Scientist: The surface this nanobody covers is a patch of loops, strands and helices on a bacterial deazaflavin-dependent oxidoreductase of the nitroreductase family.

The target sequence is: MTAKGAKSGEAITTPLVCGREGEDCIVVGSKGGAPTHPTWLGNIKANPEVEVEVPTDGGTEKFKARAHVVDDRAERDRLYAEMTKIWPPFADYQKRTDRLIPVVRLERHQ

The starting nanobody is: QVQLVESGGGLVQAGGSLRLSCAASGFTQSSRYMHWYRQAPGKEREWVAAIRRPNDEQHYADSVKGRFTISRDNAKNTVYLQMNSLKPEDTAVYYCNVVRLLRYFGYPGYWGQGTQVTVSS

Computed backbone of the complex, before any changes:
């Protein structure tokens, strides 16, 4: 994911574990269970228009997306559970911190 | 499609070591998340270790941390689990799992058939 820095305005690329639901990508702000949120979370809140780049079997796919932090707790919990099926360490990350690890939906632009 | 074959299981005394291998075919750049799971008789399958490309970031369940090491060899398309200081509680069928980047939710990924590990006291 490439997003603009909230302070600098410069493009910042962050490699993230991604799940897919429909045409959207799901990411989490786990920072390995650190007590504070990752910097990219503040960046996407300030500038929610991001670019997603993913490796494919034949090369690389890039698309534009709008980032939405998932505010509904039941939906956040459902998505976090699905992400844990992809990357089981996410369950341990949530145990390591008192903060609710945010889930972010990257809605692909048409 | 990805095919996975586990090997290296066997009978070992407590305190011993084994190295499991998961040979893969059909790996692509999107074959990103690699795991070992285990299932003891009468128990649910439990996650043991994970490694992800490209940086080979490694993670372990608390029950095996410090004793098991996950690694991979990109040239051979093989994932390894080095198991040291084995305990009878480690007795299980061990499964390799590979998940693609941007995997749709509800899709199980690719699994091998498993290899039996038995640790005697």
């Amino acid at each position: 994911m490439t997003a603009k820095g909230a302070k600098s305005g410069e493009a910042i690329t962050t490699p993230l574990v991604c799940g897919r639901e429909g045409e959207d990508c799901i990411v989490v702000g786990s920072k390995g269970g650190a007590p504070t949120h990752p910097t990219w979370l503040g960046n996407i809140k300030a500038n929610p228009e991001v670019e997603v780049e993913v490796p494919t079997d034949g090369g690389t796919e890039k698309f534009k997306a709008r980032a939405h932090v998932v505010d509904d707790r039941a939906e956040r919990d459902r998505l976090y559970a699905e992400m844990t099926k992809i990357w089981p360490p996410f369950a341990d990350y949530q145990k390591r911190t008192d903060r609710l690890i945010p889930v972010v939906r990257l809605e692909r632009h048409q | 499609q990805v095919q996975l074959v586990e090997s290296g299981g066997g009978l070992v005394q407590a305190g011993g070591s084994l190295r499991l291998s998961c040979a893969a075919s059909g790996f692509t750049q999107s074959s990103r998340y690699m795991h070992w799971y285990r299932q003891a008789p009468g128990k649910e399958r439990e996650w043991v270790a994970a490694i992800r490309r490209p940086n080979d970031e490694q993670h372990y369940a608390d029950s095996v941390k410090g004793r098991f090491t996950i690694s991979r060899d990109n040239a051979k398309n093989t994932v390894y689990l080095q198991m040291n200081s084995l305990k009878p509680e480690d007795t299980a069928v061990y499964y390799c799992n590979v998940v693609r980047l941007l995997r749709y939710f509800g899709y199980p990924g690719y699994w091998g058939q498993g290899t039996q590990v038995t640790v005697s006291s």

Numbering runs sequentially along each chain, with no antibody scheme. How do the two meet?

Colleague: Every structure and outcome we discuss is computed rather than measured. The binder's Tyr33, His35, Trp47 and Arg52 gather around a largely hydrophobic target patch formed by Val17, Ile86, Trp87, Pro88 and Pro89. Its CDR3 loop runs along the target's Arg20, while its Thr28, Ser30 and Arg100 engage the target's Asp57.

Scientist: Is binding enhanced by Thr28Ile, Arg52Glu and Phe105Ala?

Colleague: No, predicted binding is diminished. In the starting binder, Thr28 hydrogen-bonds to target Asp57, Arg52 lies against target Val17 and Trp87, and Phe105 nestles among target residues including Ile26, Met83 and Ile86. The variant cannot be placed reliably, so which change matters is unclear.

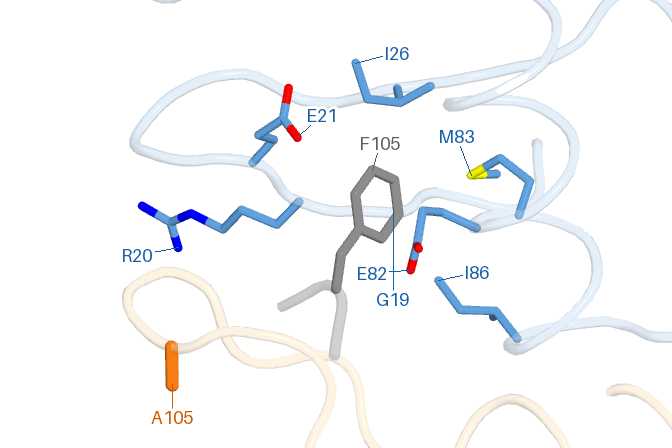
Phe105Ala is overlaid on the earlier pose, with the old side chain gray, the new one orange, and target residues including Ile26, Met83 and Ile86 blue. Dashes in these pictures mark polar contacts in a single prediction; the discussion ignores those that don't recur across predictions.

Scientist: With Arg32Asn, Arg52Met and Pro54Tyr, does the binder become less sticky?

Colleague: No, it is predicted to be about equally sticky, so the start remains the working design. Methionine covers target Val17 and Trp87 as arginine does, suggesting that a long, flexible side chain suffices in this setting. The binder's Asn32 and Tyr54 only graze target Pro55.

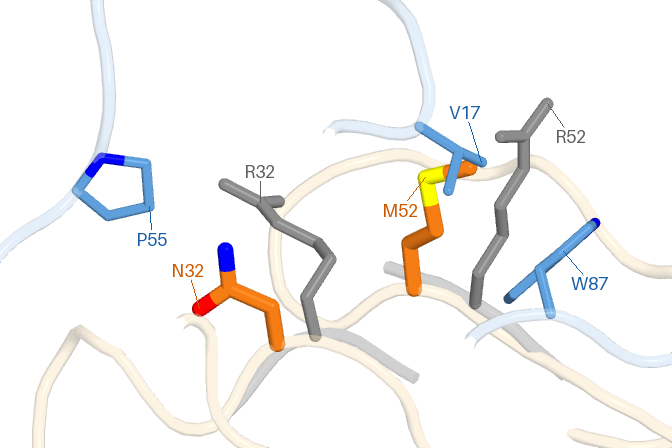
Arg52Met and Arg32Asn appear with target Val17, Pro55 and Trp87.

Scientist: Should I prioritize Arg32Gln, Glu57Lys and Leu102Met when choosing binders to make?

Colleague: No, deprioritize that variant; predicted binding falls. The binder's Leu102 originally sits against target Cys18, Cys25 and Val54, while its Arg32 and Glu57 hardly reach the target. Without a dependable new pose, the contacts don't explain the decline.

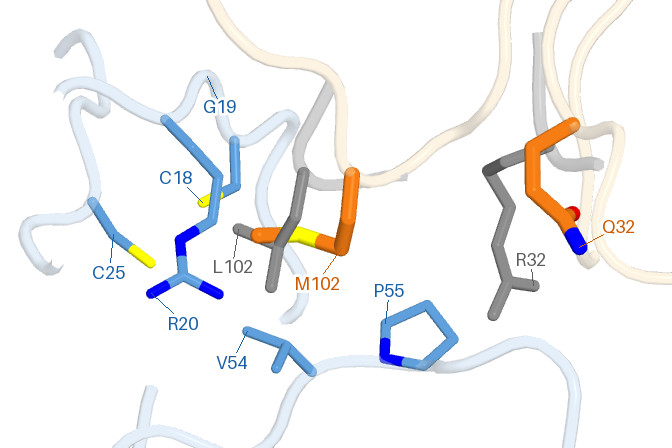
Leu102Met and Arg32Gln appear with target Cys18, Cys25, Val54 and Pro55.

Scientist: Would Tyr33Glu, Leu102Gln and Phe105Val tighten or loosen the grip?

Colleague: Loosen it, the prediction says, and the binder's placement becomes uncertain. Its Tyr33 normally covers target Val17, Ile86 and Trp87 and hydrogen-bonds to the backbone of target Cys18. A charged glutamate probably suits that greasy patch poorly, though both CDR3 mutations also remove hydrophobic surface.

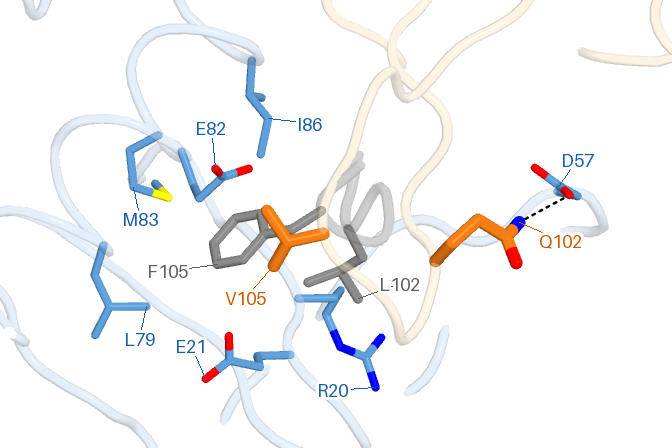
Phe105Val and Leu102Gln appear with target Arg20, Asp57, Met83 and Ile86.

Scientist: Do Tyr33Arg, Arg52His and Tyr104Phe strengthen binding?

Colleague: No, modelled binding gets weaker, with no trustworthy pose. The binder again trades Tyr33 for a charged residue, while shortening the side chain over target Val17 and Trp87 and removing a hydroxyl from the ring against target Arg20. Any of these could contribute.

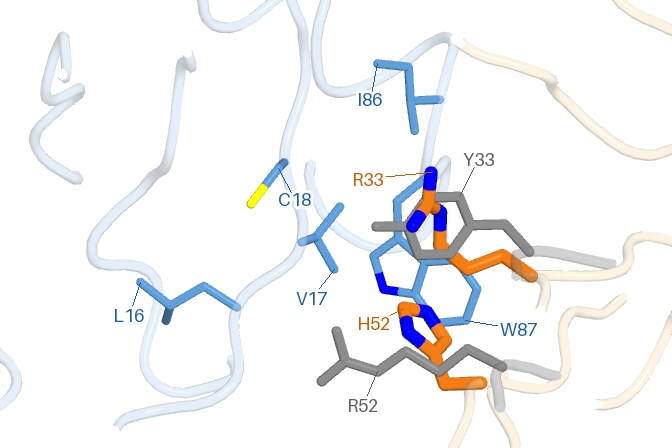
Tyr33Arg and Arg52His are overlaid on the earlier pose beside target Val17, Cys18, Ile86 and Trp87.

Scientist: Would you keep or drop Pro54Tyr with Phe105Ser?

Colleague: Drop it; predicted binding suffers, and no clear pose emerges. The binder's Pro54 has no steady contact to lose, whereas a small, polar serine cannot reproduce Phe105's packing against target Ile26, Leu79 and Ile86. That loss may go uncompensated in this combination.

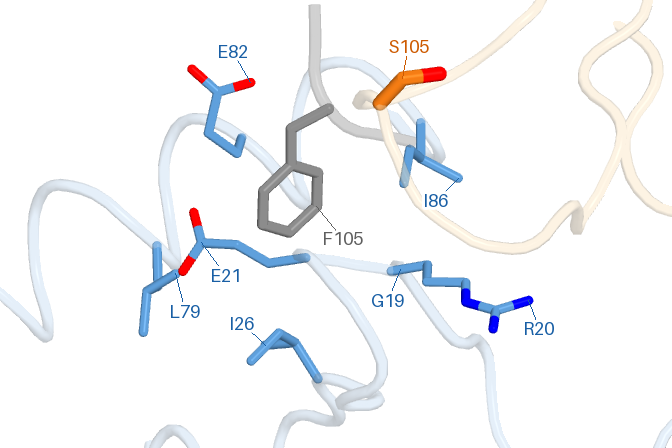
Phe105Ser is overlaid on the earlier pose beside target Ile26, Leu79 and Ile86.

Scientist: Is binding enhanced by Val99Ile, Phe105Ser and Pro108Asn?

Colleague: Yes, predicted binding is enhanced, and this becomes the working design. The binder's Ile99 rests against target Ile86, which the shorter valine only brushes. Its Ser105 gives up the aromatic packing for a hydrogen bond to the backbone of target Gly22, and its Gly106 pairs backbones with target Arg20. Binder Asn108 makes no steady contact, but removing proline may let the loop adjust. Since the previous trial also contains Phe105Ser, the accompanying mutations evidently matter.

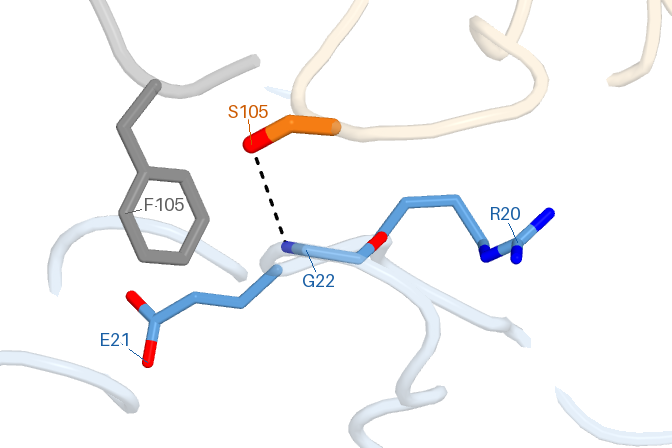
Phe105Ser appears with target Arg20, Glu21 and Gly22, with the old binder overlaid on the new pose.

Scientist: With His35Leu, Asn55Phe and Gly106Trp, does that design become less sticky?

Colleague: Yes, less sticky in the prediction. Binder Leu35 still touches target Trp87 and Pro88 but lacks histidine's hydrogen bond to the target's Ile86 backbone. Tryptophan replaces the backbone pairing at target Arg20 with packing, and phenylalanine finds no steady partner. Hydrogen bonds to target Gly22 and Asp57 also disappear, so the added bulk may not repay the lost polar contacts.

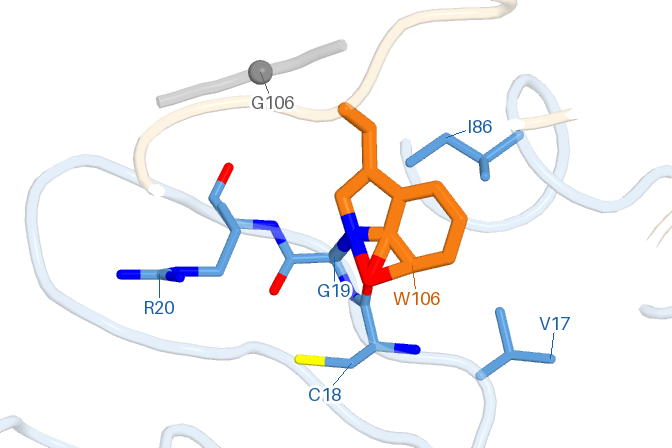
Gly106Trp appears with target Gly19, Arg20 and Ile86.

Scientist: Should I prioritize Arg100Gly with Tyr107His?

Colleague: No, deprioritize it; predicted binding falls sharply. In the working design, Arg100 forms a salt bridge with target Asp57, and Tyr107 leans on target Lys85 and Ile86. The variant has no reliable pose, but losing the charge and shrinking the ring could plausibly unsettle CDR3.

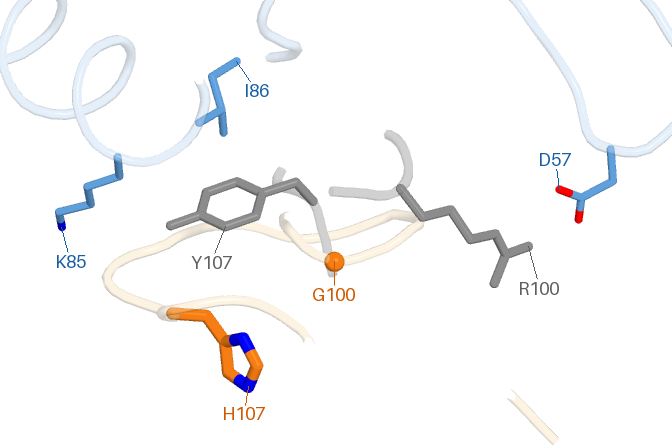
Tyr107His and Arg100Gly are overlaid on the earlier pose beside target Asp57, Lys85 and Ile86.

Scientist: Would Arg52Glu with Ile99Leu tighten or loosen the grip?

Colleague: It is expected to loosen it greatly, and the new contacts are uncertain. Glutamate brings a shorter, negative side chain to where arginine spans target Val17 and Trp87, probably a poor match. Leucine also changes the branching beside target Ile86, so the blame may be shared.

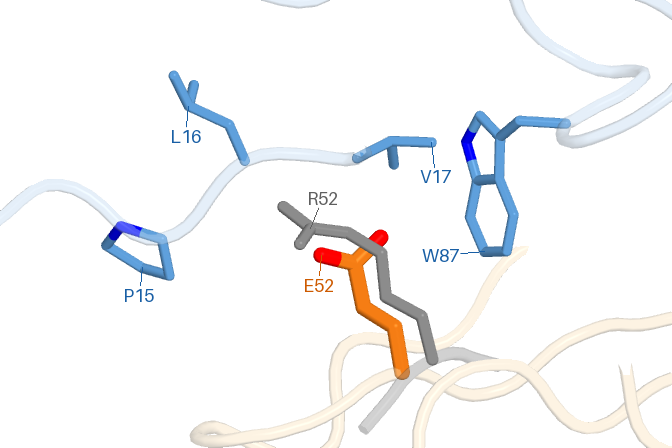
Arg52Glu appears with target Pro15, Leu16, Val17 and Trp87.

Scientist: Do Arg52Gly and Tyr107Leu strengthen binding?

Colleague: No, computed binding gets much weaker, without a convincing pose. Glycine leaves no side chain to cover target Val17 and Trp87, and leucine removes the flat ring beside target Lys85 and Ile86. Lost packing at either site is a reasonable guess.

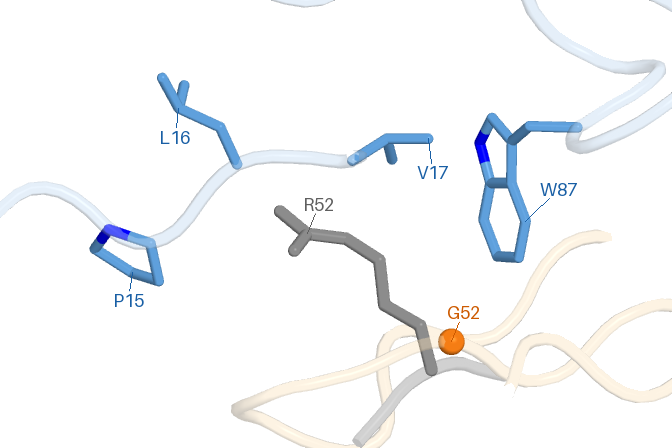
Arg52Gly appears with target Pro15, Leu16, Val17 and Trp87.

Scientist: Would you keep or drop Tyr33Met with Gly106Arg?

Colleague: Drop it; modelled binding suffers. Methionine retains contact with target Val17 and Trp87 but loses Ile86 and the hydrogen bond to the Cys18 backbone. Binder Arg106 loses glycine's pairing with target Arg20, and the binder's Arg103 now sits near that same positive residue. Missing hydrogen bonds and charge repulsion may both contribute.

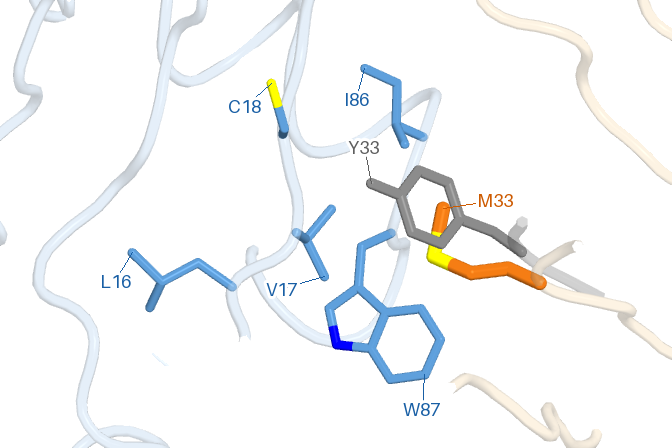
Tyr33Met appears with target Val17, Cys18, Ile86 and Trp87.

Scientist: Is binding enhanced by His35Ile with Leu102Lys?

Colleague: Yes, predicted binding is greatly enhanced, and both join the working design. Binder Leu102 by now only skims target Arg20, whereas Lys102 hydrogen-bonds to it through the backbone and lies against target Asp57, where a positive charge should be welcome. Binder Ile35 keeps contact with target Pro88 while giving up Trp87 and the bond to Ile86. Elsewhere, the binder's Trp47 gains a hydrogen bond to target Asp92, and its Thr28 lets go of target Asp57. The interface seems to resettle, and neither mutation can take sole credit.

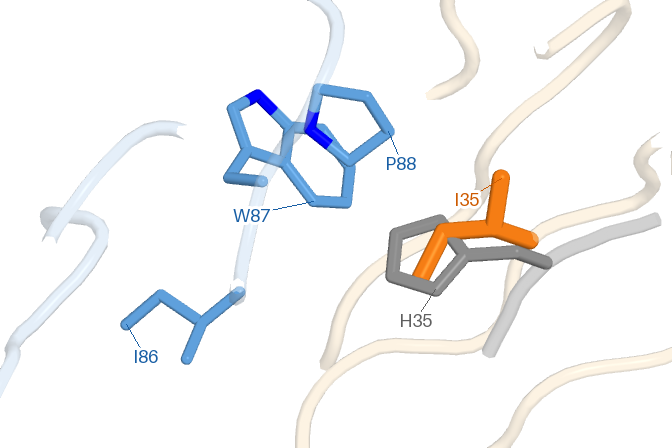
His35Ile appears with target Ile86, Trp87 and Pro88.

Scientist: With Arg52Met and Glu57Gly, does this binder become less sticky?

Colleague: Yes, it is predicted to be far less sticky. The working design's Arg52 now hydrogen-bonds to the backbone of target Pro15, besides covering Leu16, Val17 and Trp87. Methionine keeps only Leu16 and Trp87. The binder's Glu57 has just a glancing contact to lose, but glycine might make CDR2 too flexible.

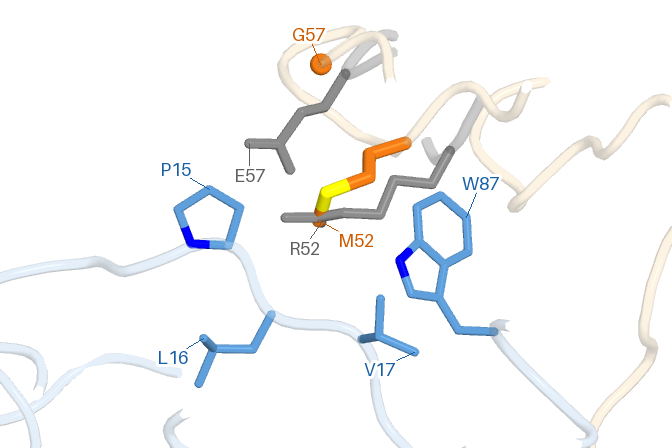
Arg52Met and Glu57Gly appear with target Pro15, Leu16, Val17 and Trp87.

Scientist: Should I prioritize Tyr33Phe with Ile35Leu?

Colleague: No, deprioritize it; expected binding falls steeply, and the pose is unresolved. Phenylalanine lacks the hydroxyl that bonds to the backbone of target Cys18, and leucine changes the shape against target Pro88. Both look conservative, which suggests that at least one site demands a precise fit.

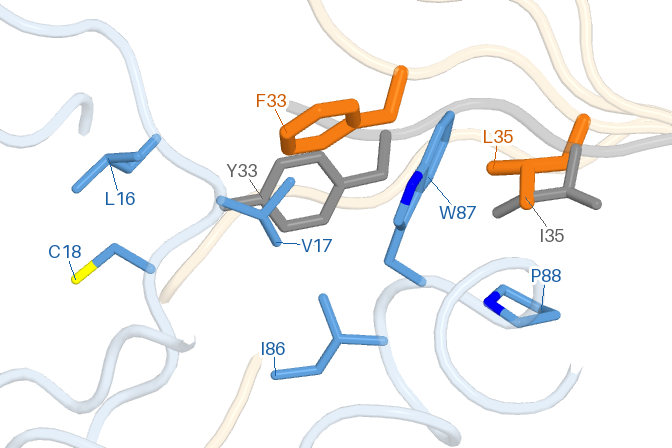
Tyr33Phe and Ile35Leu appear with target Val17, Cys18, Trp87 and Pro88.

Scientist: Would Gln29Ser with Arg52Met tighten or loosen the grip?

Colleague: Loosen it, by the prediction. Binder position 29 only grazes target Pro55 either way. Methionine preserves the packing against target Leu16, Val17 and Trp87 but cannot donate the hydrogen bond to Pro15, and binder Lys102 slips off target Asp57. The starting design lacks that Pro15 bond, which may explain why it tolerates methionine.

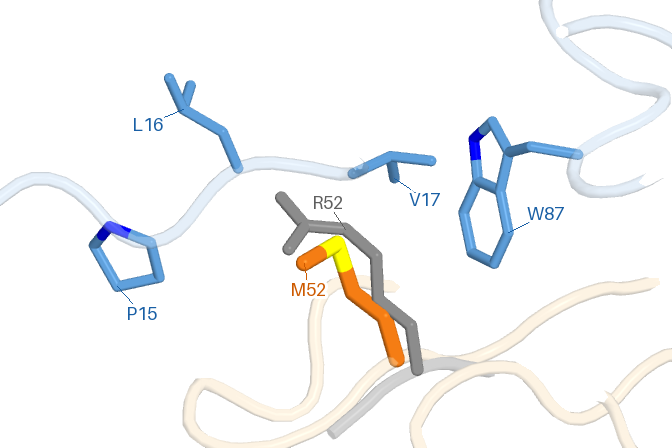
Arg52Met appears with target Pro15, Leu16, Val17 and Trp87.

Scientist: Do Arg53Ile and Arg100Ser strengthen binding?

Colleague: No, predicted binding gets far weaker. Binder position 53 has no steady contact before or after, while Ser100 loses arginine's contact with target Asp57. Both trials that remove Arg100 fare badly, consistent with a preference for a long, positive side chain near that acid, though neither isolates it.

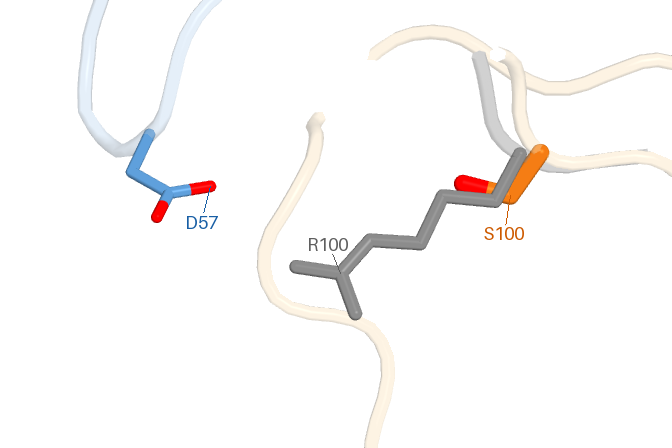
Arg100Ser appears with target Asp57.

Scientist: Would you keep or drop Gln29Ser with Asp56Gly?

Colleague: Drop it; computed binding suffers badly. Binder Ser29 gains a hydrogen bond to the backbone of target Thr56, and binder Ser30 gains one to target Asp57, but the binder's Arg100 and Leu101 lose their hold on that aspartate. Binder position 56 has no steady contact in either form, so any effect of glycine is probably indirect, perhaps through loop shape.

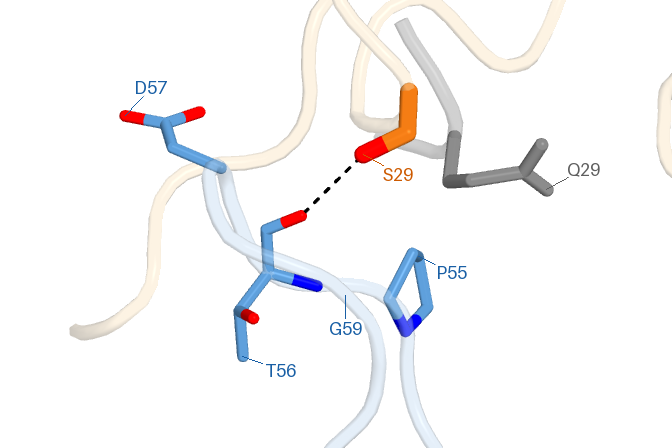
Gln29Ser appears with target Pro55, Thr56, Asp57 and Gly59.

Scientist: Which design comes out best overall?

Colleague: The one carrying His35Ile, Val99Ile, Leu102Lys, Phe105Ser and Pro108Asn. It is predicted to bind far better than the start, with moderate confidence in its interface.

Its sequence is: QVQLVESGGGLVQAGGSLRLSCAASGFTQSSRYMIWYRQAPGKEREWVAAIRRPNDEQHYADSVKGRFTISRDNAKNTVYLQMNSLKPEDTAVYYCNVIRLKRYSGYNGYWGQGTQVTVSS

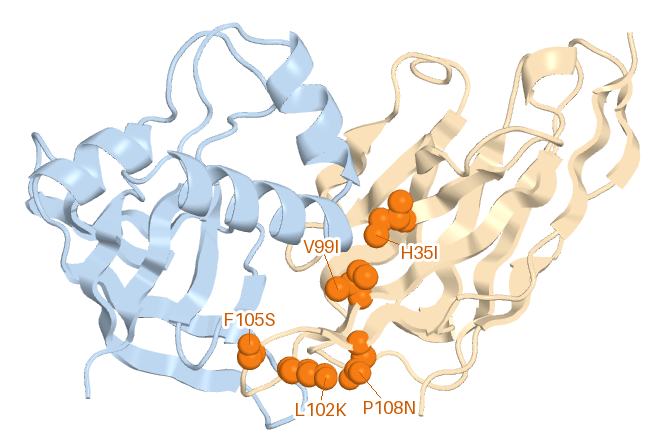
The whole final complex shows the target in pale blue and the binder in pale orange, with side chains that differ from the start as orange spheres.

Scientist: So what does this target want from a binder?

Colleague: The predictions favor hydrophobic cover over the target's Val17 and Ile86 through Pro89, edged with hydrogen bonds. On the binder, that means tyrosine at 33 and arginine at 52, each combining packing with a bond to the target backbone, plus isoleucines at 35 and 99 and tyrosine at 107. The binder's Trp47 and His59 add packing and bonds to target Asp92 and Tyr93, though no trial varies them.

In CDR3, they favor long, positive side chains at 100 and 102 beside target Asp57, and small residues at 105 and 106 that hydrogen-bond to the target backbone at Gly22 and Arg20.

They disfavor variants that replace binder Tyr33 or Arg100, shorten Arg52, put leucine at 35, add bulk at 106 or introduce glycine into CDR2. Because the mutations come in groups, each of these preferences remains an inference.